Side-chain changes in a nanobody against the UPF0102 protein FJX46_14925

The starting design was a nanobody (VHH) modelled with its CDR2 and CDR3 loops against a helical face of FJX46_14925, a UPF0102 protein from Alphaproteobacteria. All structures and outcomes here were computed rather than measured, with each variant judged by how a structure predictor rated its interface.

Target sequence: MNPRASAWRQGVLAEWLCLAWLAVKGYAILARRFRCPVGEIDIVARRGDTLVAVEVKARRDFDAAVSALTLRQRERILRAAEYFRLGLGARAPAGTRFDLMLVAPWRPPRHIENAWRAGE

Starting nanobody: EVQLVESGGGLVQPGRSLTLSCAASGFSISGSALGWYRQAPGKQRELVAAIVLTGTEYADSVKGRFTISRDNAKNSIYLQMNSLRPEDTALYYCAIHAFSARGGSLYLERTYWGQGTQVTVSS

Folding the sequences together gives this model.
């Protein structure tokens, strides 16, 4: 088994699980693997009048994954979300929310809504 | 042509059970994200139960009372509803969230909805 090929396939499955579970929960998927000059967002979604930036962590140890979201990483996601909102213009949802989704094989992702806020 | 036909709804007394069925044709339910949803009058449609691969999820209000399942051979999705309450009264829909593969990535292509089956729980 090629470790890099295996990691790529696991990443595709993890993303699919998150997209599928967001879809069943009624989120509209606006972008995946969004990149901009100031940061990146794994999944950009909308629920009602809220833009939701989702960070995906493929972890076997969920407790460690929650604590591993660094201040710098949170800031990069926040900046990318602001960039994305500018691209939407007047159509941007009124609110912004930052979520974490923890993925393990063969089980539903753990979805932590409002995992952090701006300034946290 | 994809069709979803819900059945099994009706009028029942509180505490009783119902089994809802959703027969799919024109599309295989294998490998799809599957859900049951409900909409009460004046409220938004809400997720009741879902299956993605081997995982299931339930709305908090129905945990322990409702069970979603599927029969791939019959291409059908079920919702077993036990200990029914008046607040479960709603139009119940099944849905299939279809994904397709393109260039090694998966995309949500379309969500298919049934027409709904009415469940009324009244004493």

Numbering runs sequentially along each chain, without an antibody scheme. In the binder's CDR2, Ala50, Val52, Leu53 and Glu57 together covered target Trp16, Leu17, Ala20, Trp21 and Val24. In CDR3, His97 met target Val24, Phe99 lay over target Trp16, Leu19 and Ala20, and Leu106 touched target Trp16 while its backbone hydrogen-bonded to target Arg32. Framework Tyr37 rested on target Val24 and hydrogen-bonded to its backbone. Every change below was in the binder, and each mutant was compared with the reference, meaning the best design up to that point.

The first mutant, p.Leu106Tyr, scored above the starting design and became the reference. Tyrosine kept the contact with target Trp16 and the backbone bond to Arg32, and also reached target Val12, suggesting that the ring covered this hydrophobic patch more fully. Elsewhere, binder Phe99 picked up target Ala23, the binder's Gly104 backbone hydrogen-bonded to target Arg33, and binder Ser105 to target Glu15.

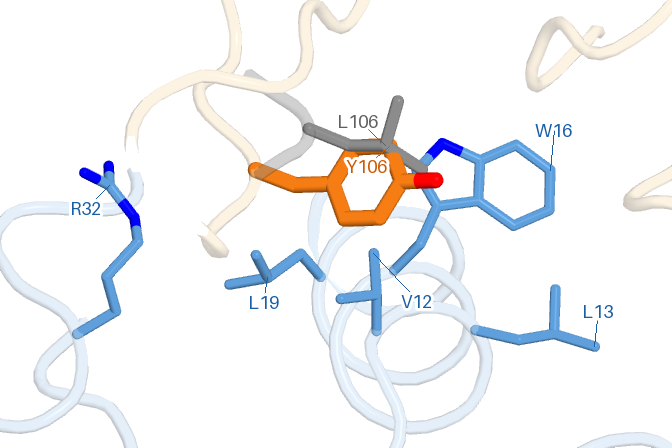
The p.Leu106Tyr change beside target Val12, Trp16 and Arg32, with the old side chain gray, the new one orange and target residues blue. Here and below, any dashes link polar atoms that lie close in one sampled model; only those that persist from model to model count as bonds in the text.

In CDR2, p.Glu57Asp scored above the reference and was carried forward too. Both acids leaned on target Trp21, and binder Ala50 regained contact with that ring. Aspartate carries the same charge on a shorter arm, which may have let CDR2 settle more comfortably there.

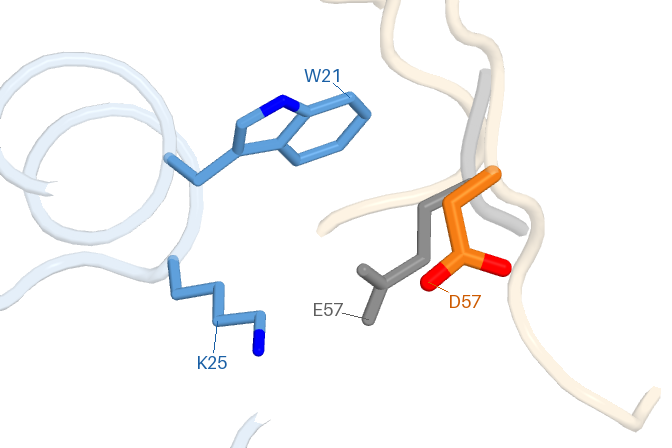
The p.Glu57Asp change beside target Trp21 and Lys25.

With p.His97Tyr, the design scored about level with the reference, so histidine stayed. Either CDR3 ring lay against target Ala23 and Val24, and the larger one found no new partner.

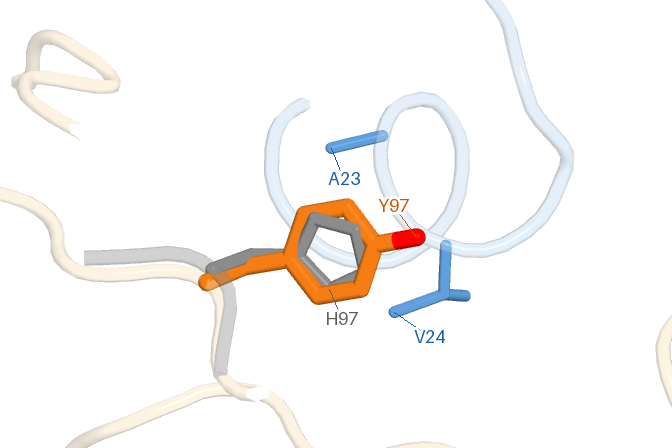
The p.His97Tyr change with target Ala23 and Val24.

Further along CDR3, p.Tyr107Phe made no appreciable difference and was not kept. Phenylalanine rested against target Arg32 as tyrosine had, so the hydroxyl appeared dispensable.

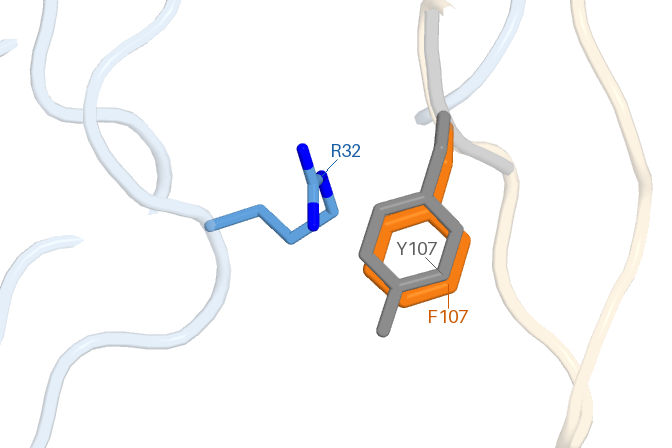
The p.Tyr107Phe change next to target Arg32.

The CDR2 mutant p.Gly55Leu roughly tied with the reference, which stood. Glycine had only grazed target Trp21 and Pro108, whereas leucine engaged both, along with target Leu17, Trp106 and Arg107. Binder Tyr37 gained contact with target Val24, but binder Leu53 lost target Leu17, so some of the new packing may simply have replaced old packing.

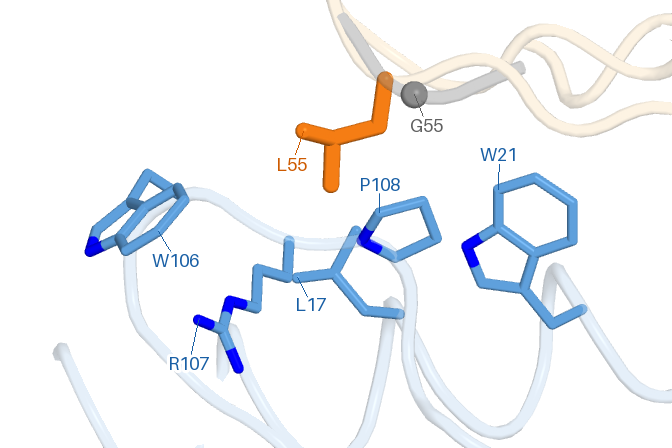
The p.Gly55Leu change among target Leu17, Trp21, Trp106, Arg107 and Pro108.

Next, p.Leu108Ile scored below the reference and was dropped. This CDR3 leucine had just brushed target Ala23, and isoleucine made no consistent contact. So faint a contact hardly explains the result, though branching nearer the backbone might have disturbed the loop.

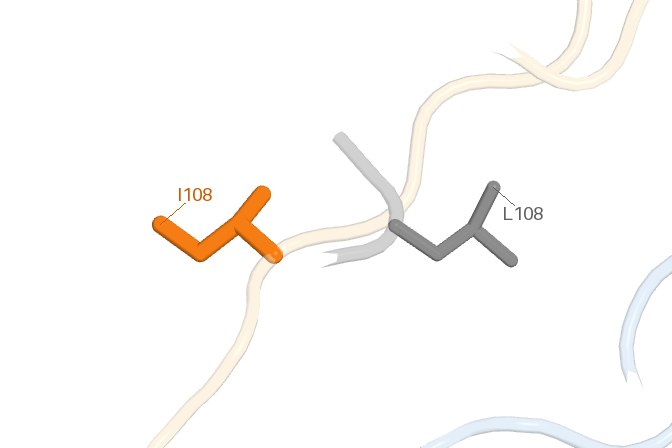
The p.Leu108Ile change, with the old binder laid onto the new pose and no target residue near enough to draw.

The pair p.His97Tyr+p.Tyr106Phe scored on a par with the reference and was set aside. Binder Tyr97 still met target Ala23 and Val24, while binder Phe106 retained target Val12, Trp16 and the backbone bond to Arg32. Binder Ala33 lost touch with target Ala20, but the exchanged rings seemed to do much the same jobs.

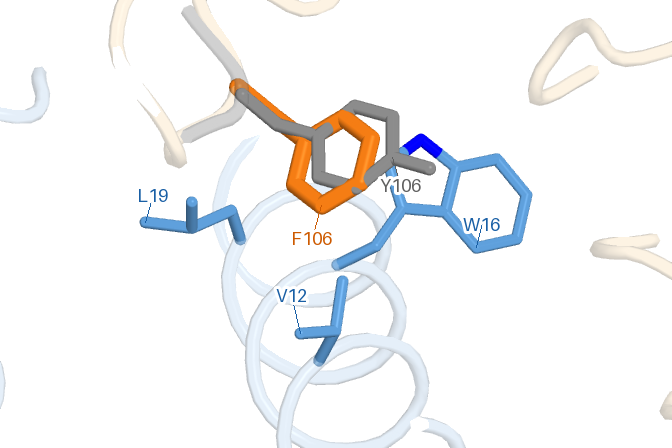
The p.Tyr106Phe change with target Val12, Trp16 and Leu19.

For p.Ser105Glu, the score was essentially unchanged, and serine remained. Serine had sat at the fringe of target Arg32 and Arg33, whereas glutamate reached out from CDR3 to form salt bridges with both and lie against Arg33. Surface salt bridges often do little more than repay the cost of shedding water, which could explain the tie.

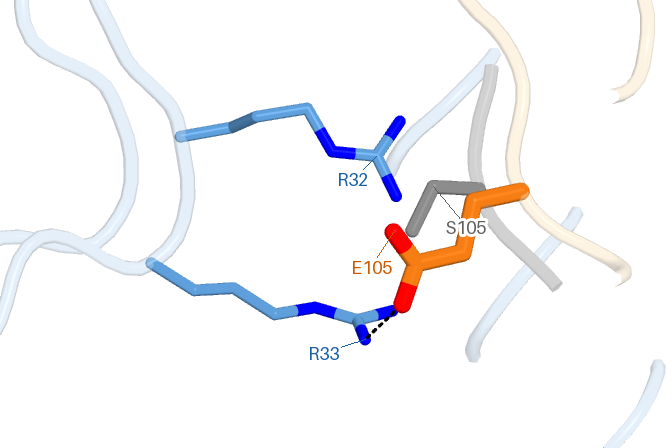
The p.Ser105Glu change beside target Arg32 and Arg33.

The combination p.Leu53Ile+p.Tyr106Phe scored below the reference and was discarded. Binder Ile53 held target Trp16 but gave up Leu17. Binder Phe106 preserved tyrosine's contacts, and binder Ala33 again lost target Ala20. Reduced coverage of target Leu17 was a plausible cause, although neither change was tested alone.

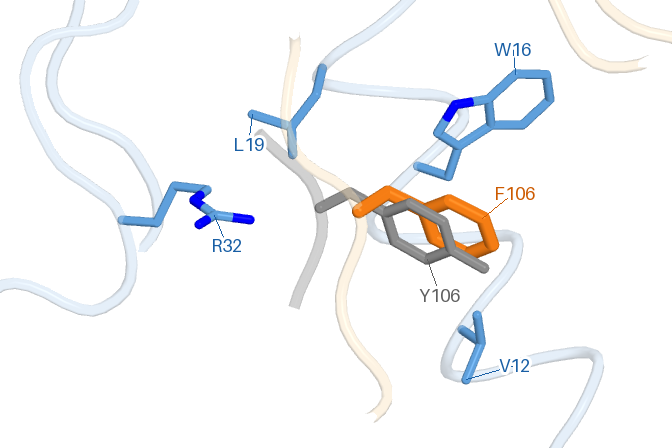
The p.Tyr106Phe change near target Val12, Trp16, Leu19 and Arg32.

The mutant p.Val52Phe scored far below the reference and was not retained. Valine had nestled among target Trp16, Ala20 and Trp21, and with phenylalanine the binder could not be placed reliably. The space between the tryptophans probably had no room for a ring from CDR2.

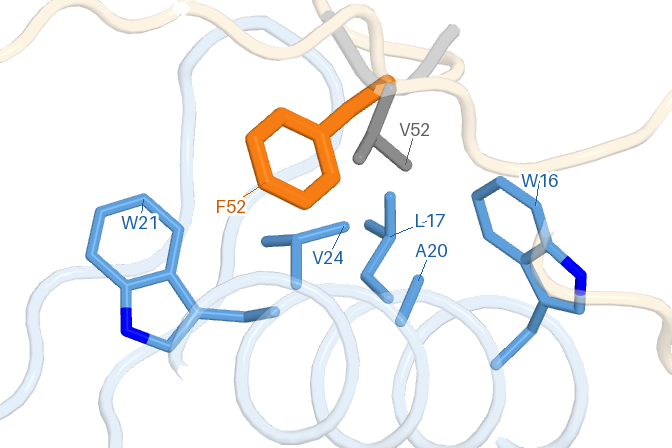
The p.Val52Phe change among target Trp16, Leu17, Ala20, Trp21 and Val24.

In CDR3, p.Phe99Asn+p.Gly104Asp landed far below the reference and was rejected. Binder Phe99 had spanned target Trp16, Leu19, Ala20 and Ala23, of which asparagine kept only Trp16. Binder Gly104 had skimmed target Trp8, Val12 and Arg33, and aspartate skimmed only the latter two. A small polar group seems poorly suited to the patch beneath position 99, but replacing a flexible glycine may also have mattered.

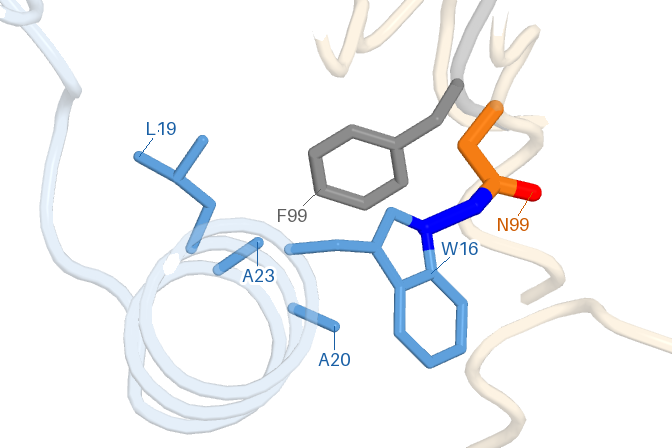
The p.Phe99Asn change over target Trp16, Leu19, Ala20 and Ala23.

Together, p.Leu34Val+p.Tyr106Val scored below the reference, and neither was kept. In CDR1, position 34 lost its marginal contact with target Val24. Binder Val106 kept target Trp16 and the backbone bond to Arg32 but traded target Val12 for Leu19. That fitted a preference for a ring at 106, without excluding an effect from position 34.

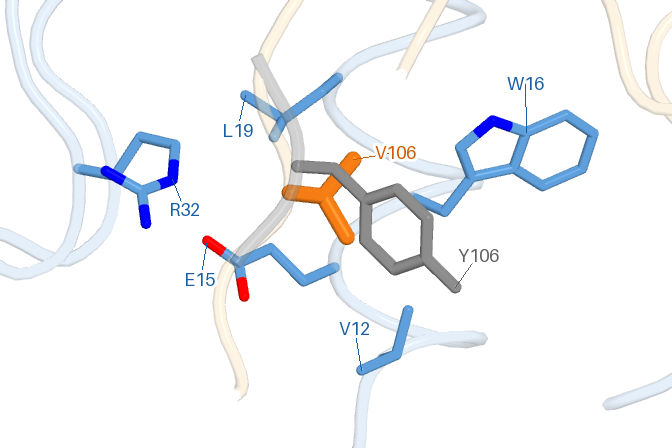
The p.Tyr106Val change with target Val12, Glu15, Trp16, Leu19 and Arg32.

With p.Leu108Val, the score fell below the reference, so leucine stayed. Valine lightly touched target Ala23, as leucine had, and also Ile29, while binder Ser105 gained a hydrogen bond to target Arg33. These contacts did not explain the drop, but both beta-branched replacements at 108 had now scored lower, pointing tentatively to loop shape.

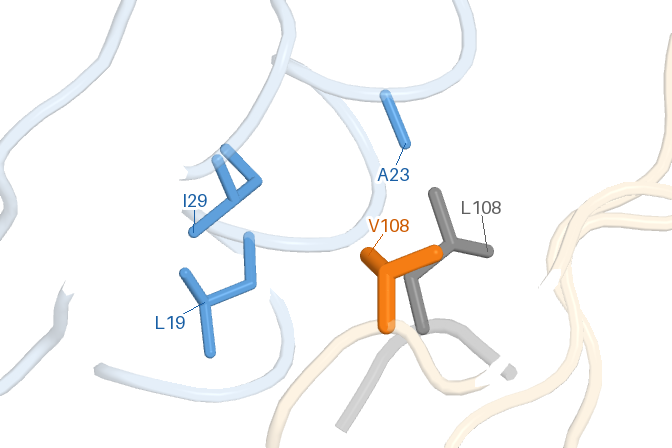
The p.Leu108Val change near target Leu19, Ala23 and Ile29.

The CDR1 mutant p.Ala33Trp scored far below the reference and went no further. Alanine had sat against target Ala20, and the tryptophan variant gave no dependable binding arrangement. An indole was probably much too large for a spot where two methyl groups had met.

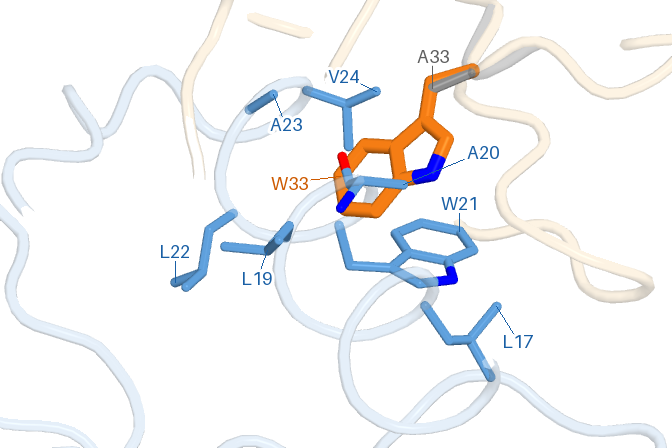
The p.Ala33Trp variant laid onto the earlier design's pose, with target Ala20 and neighbours including Leu17, Trp21 and Val24.

The pair p.Gly55Leu+p.His97Phe scored above the reference and replaced it. Where glycine had made only glancing contacts, binder Leu55 bridged target Leu17 and the target loop at Trp106, Arg107 and Pro108. Binder Phe97 kept histidine's partners, target Ala23 and Val24, whose nonpolar side chains may suit a nonpolar ring. Binder Ala33 lost target Ala20, and binder Leu53 lost target Leu17. Since Leu55 alone had tied and Phe97 was never tried alone, the gain could be assigned only to the pair.

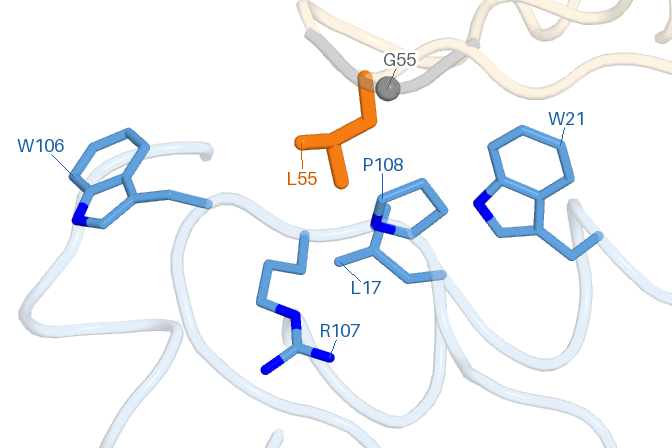
The p.Gly55Leu change beside target Leu17, Trp21, Trp106, Arg107 and Pro108.

On that background, p.Phe99Ile scored below the reference and was dropped. Isoleucine retained target Trp16 and Ala20 but lost Leu19 and Ala23. Hydrophobicity alone was apparently insufficient here without the breadth of the ring.

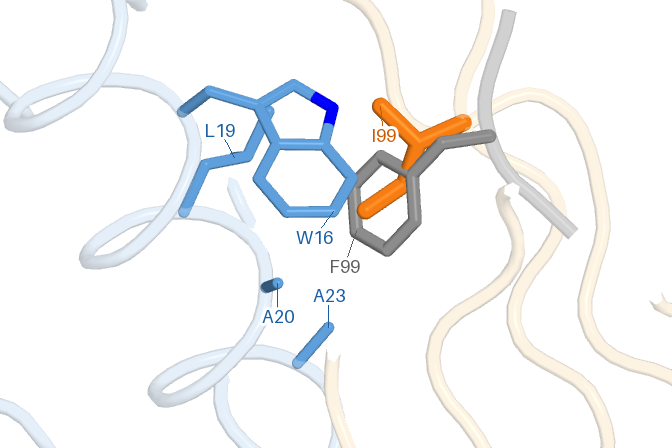
The p.Phe99Ile change over target Trp16, Leu19, Ala20 and Ala23.

The mutant p.Leu55Ser+p.Tyr106Phe came out about even with the reference, which stayed in place. Of leucine's partners, binder Ser55 kept only target Pro108, but binder Leu53 recovered target Leu17, perhaps compensating. Binder Phe106 once more reproduced tyrosine's contacts.

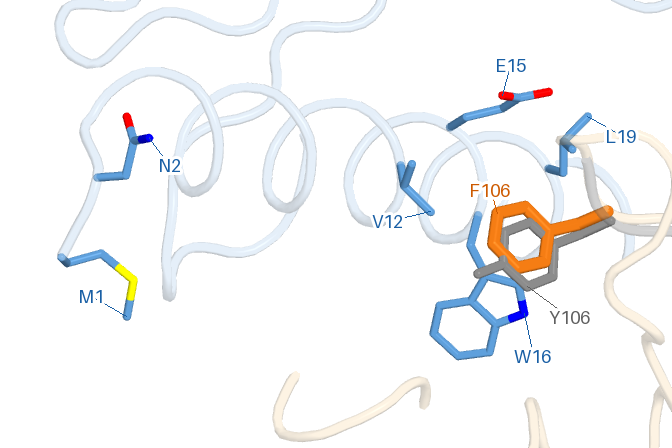
The p.Tyr106Phe change with target residues including Val12, Glu15, Trp16 and Leu19.

The best design overall was p.Gly55Leu+p.Glu57Asp+p.His97Phe+p.Leu106Tyr. It scored far above the start, and its interface was predicted with moderate confidence.

Final nanobody: EVQLVESGGGLVQPGRSLTLSCAASGFSISGSALGWYRQAPGKQRELVAAIVLTLTDYADSVKGRFTISRDNAKNSIYLQMNSLRPEDTALYYCAIFAFSARGGSYYLERTYWGQGTQVTVSS

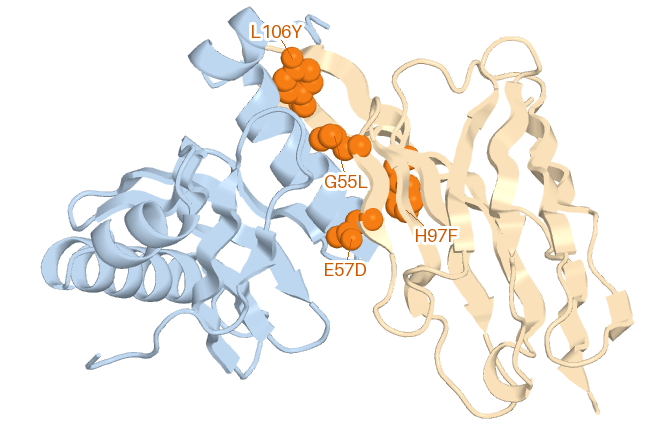
The whole final complex, with the target pale blue, the binder pale orange and side chains that differ from the start as orange spheres.

Against this target, the predictions favored aromatic CDR3 side chains along the hydrophobic helix: Phe99 across target Trp16, Leu19, Ala20 and Ala23, tyrosine or apparently phenylalanine at 106 over target Val12 and Trp16, and a ring at 97 beside target Ala23 and Val24. Binder Phe97 with Leu55 scored best, though serine at 55 was tolerated alongside Phe106. The predictions also favored the shorter acid, Asp57, against target Trp21, and compact binder residues at 33 and 52 facing target Ala20. A binder leucine at 53 or 55 covering target Leu17 seemed worth preserving.

They disfavored bulky rings at binder positions 33 and 52, loss of the ring at 99, and beta-branched residues at 108. Added salt bridges to target Arg32 and Arg33 brought no predicted gain in binding, so a close fit to the helix looked like the better priority.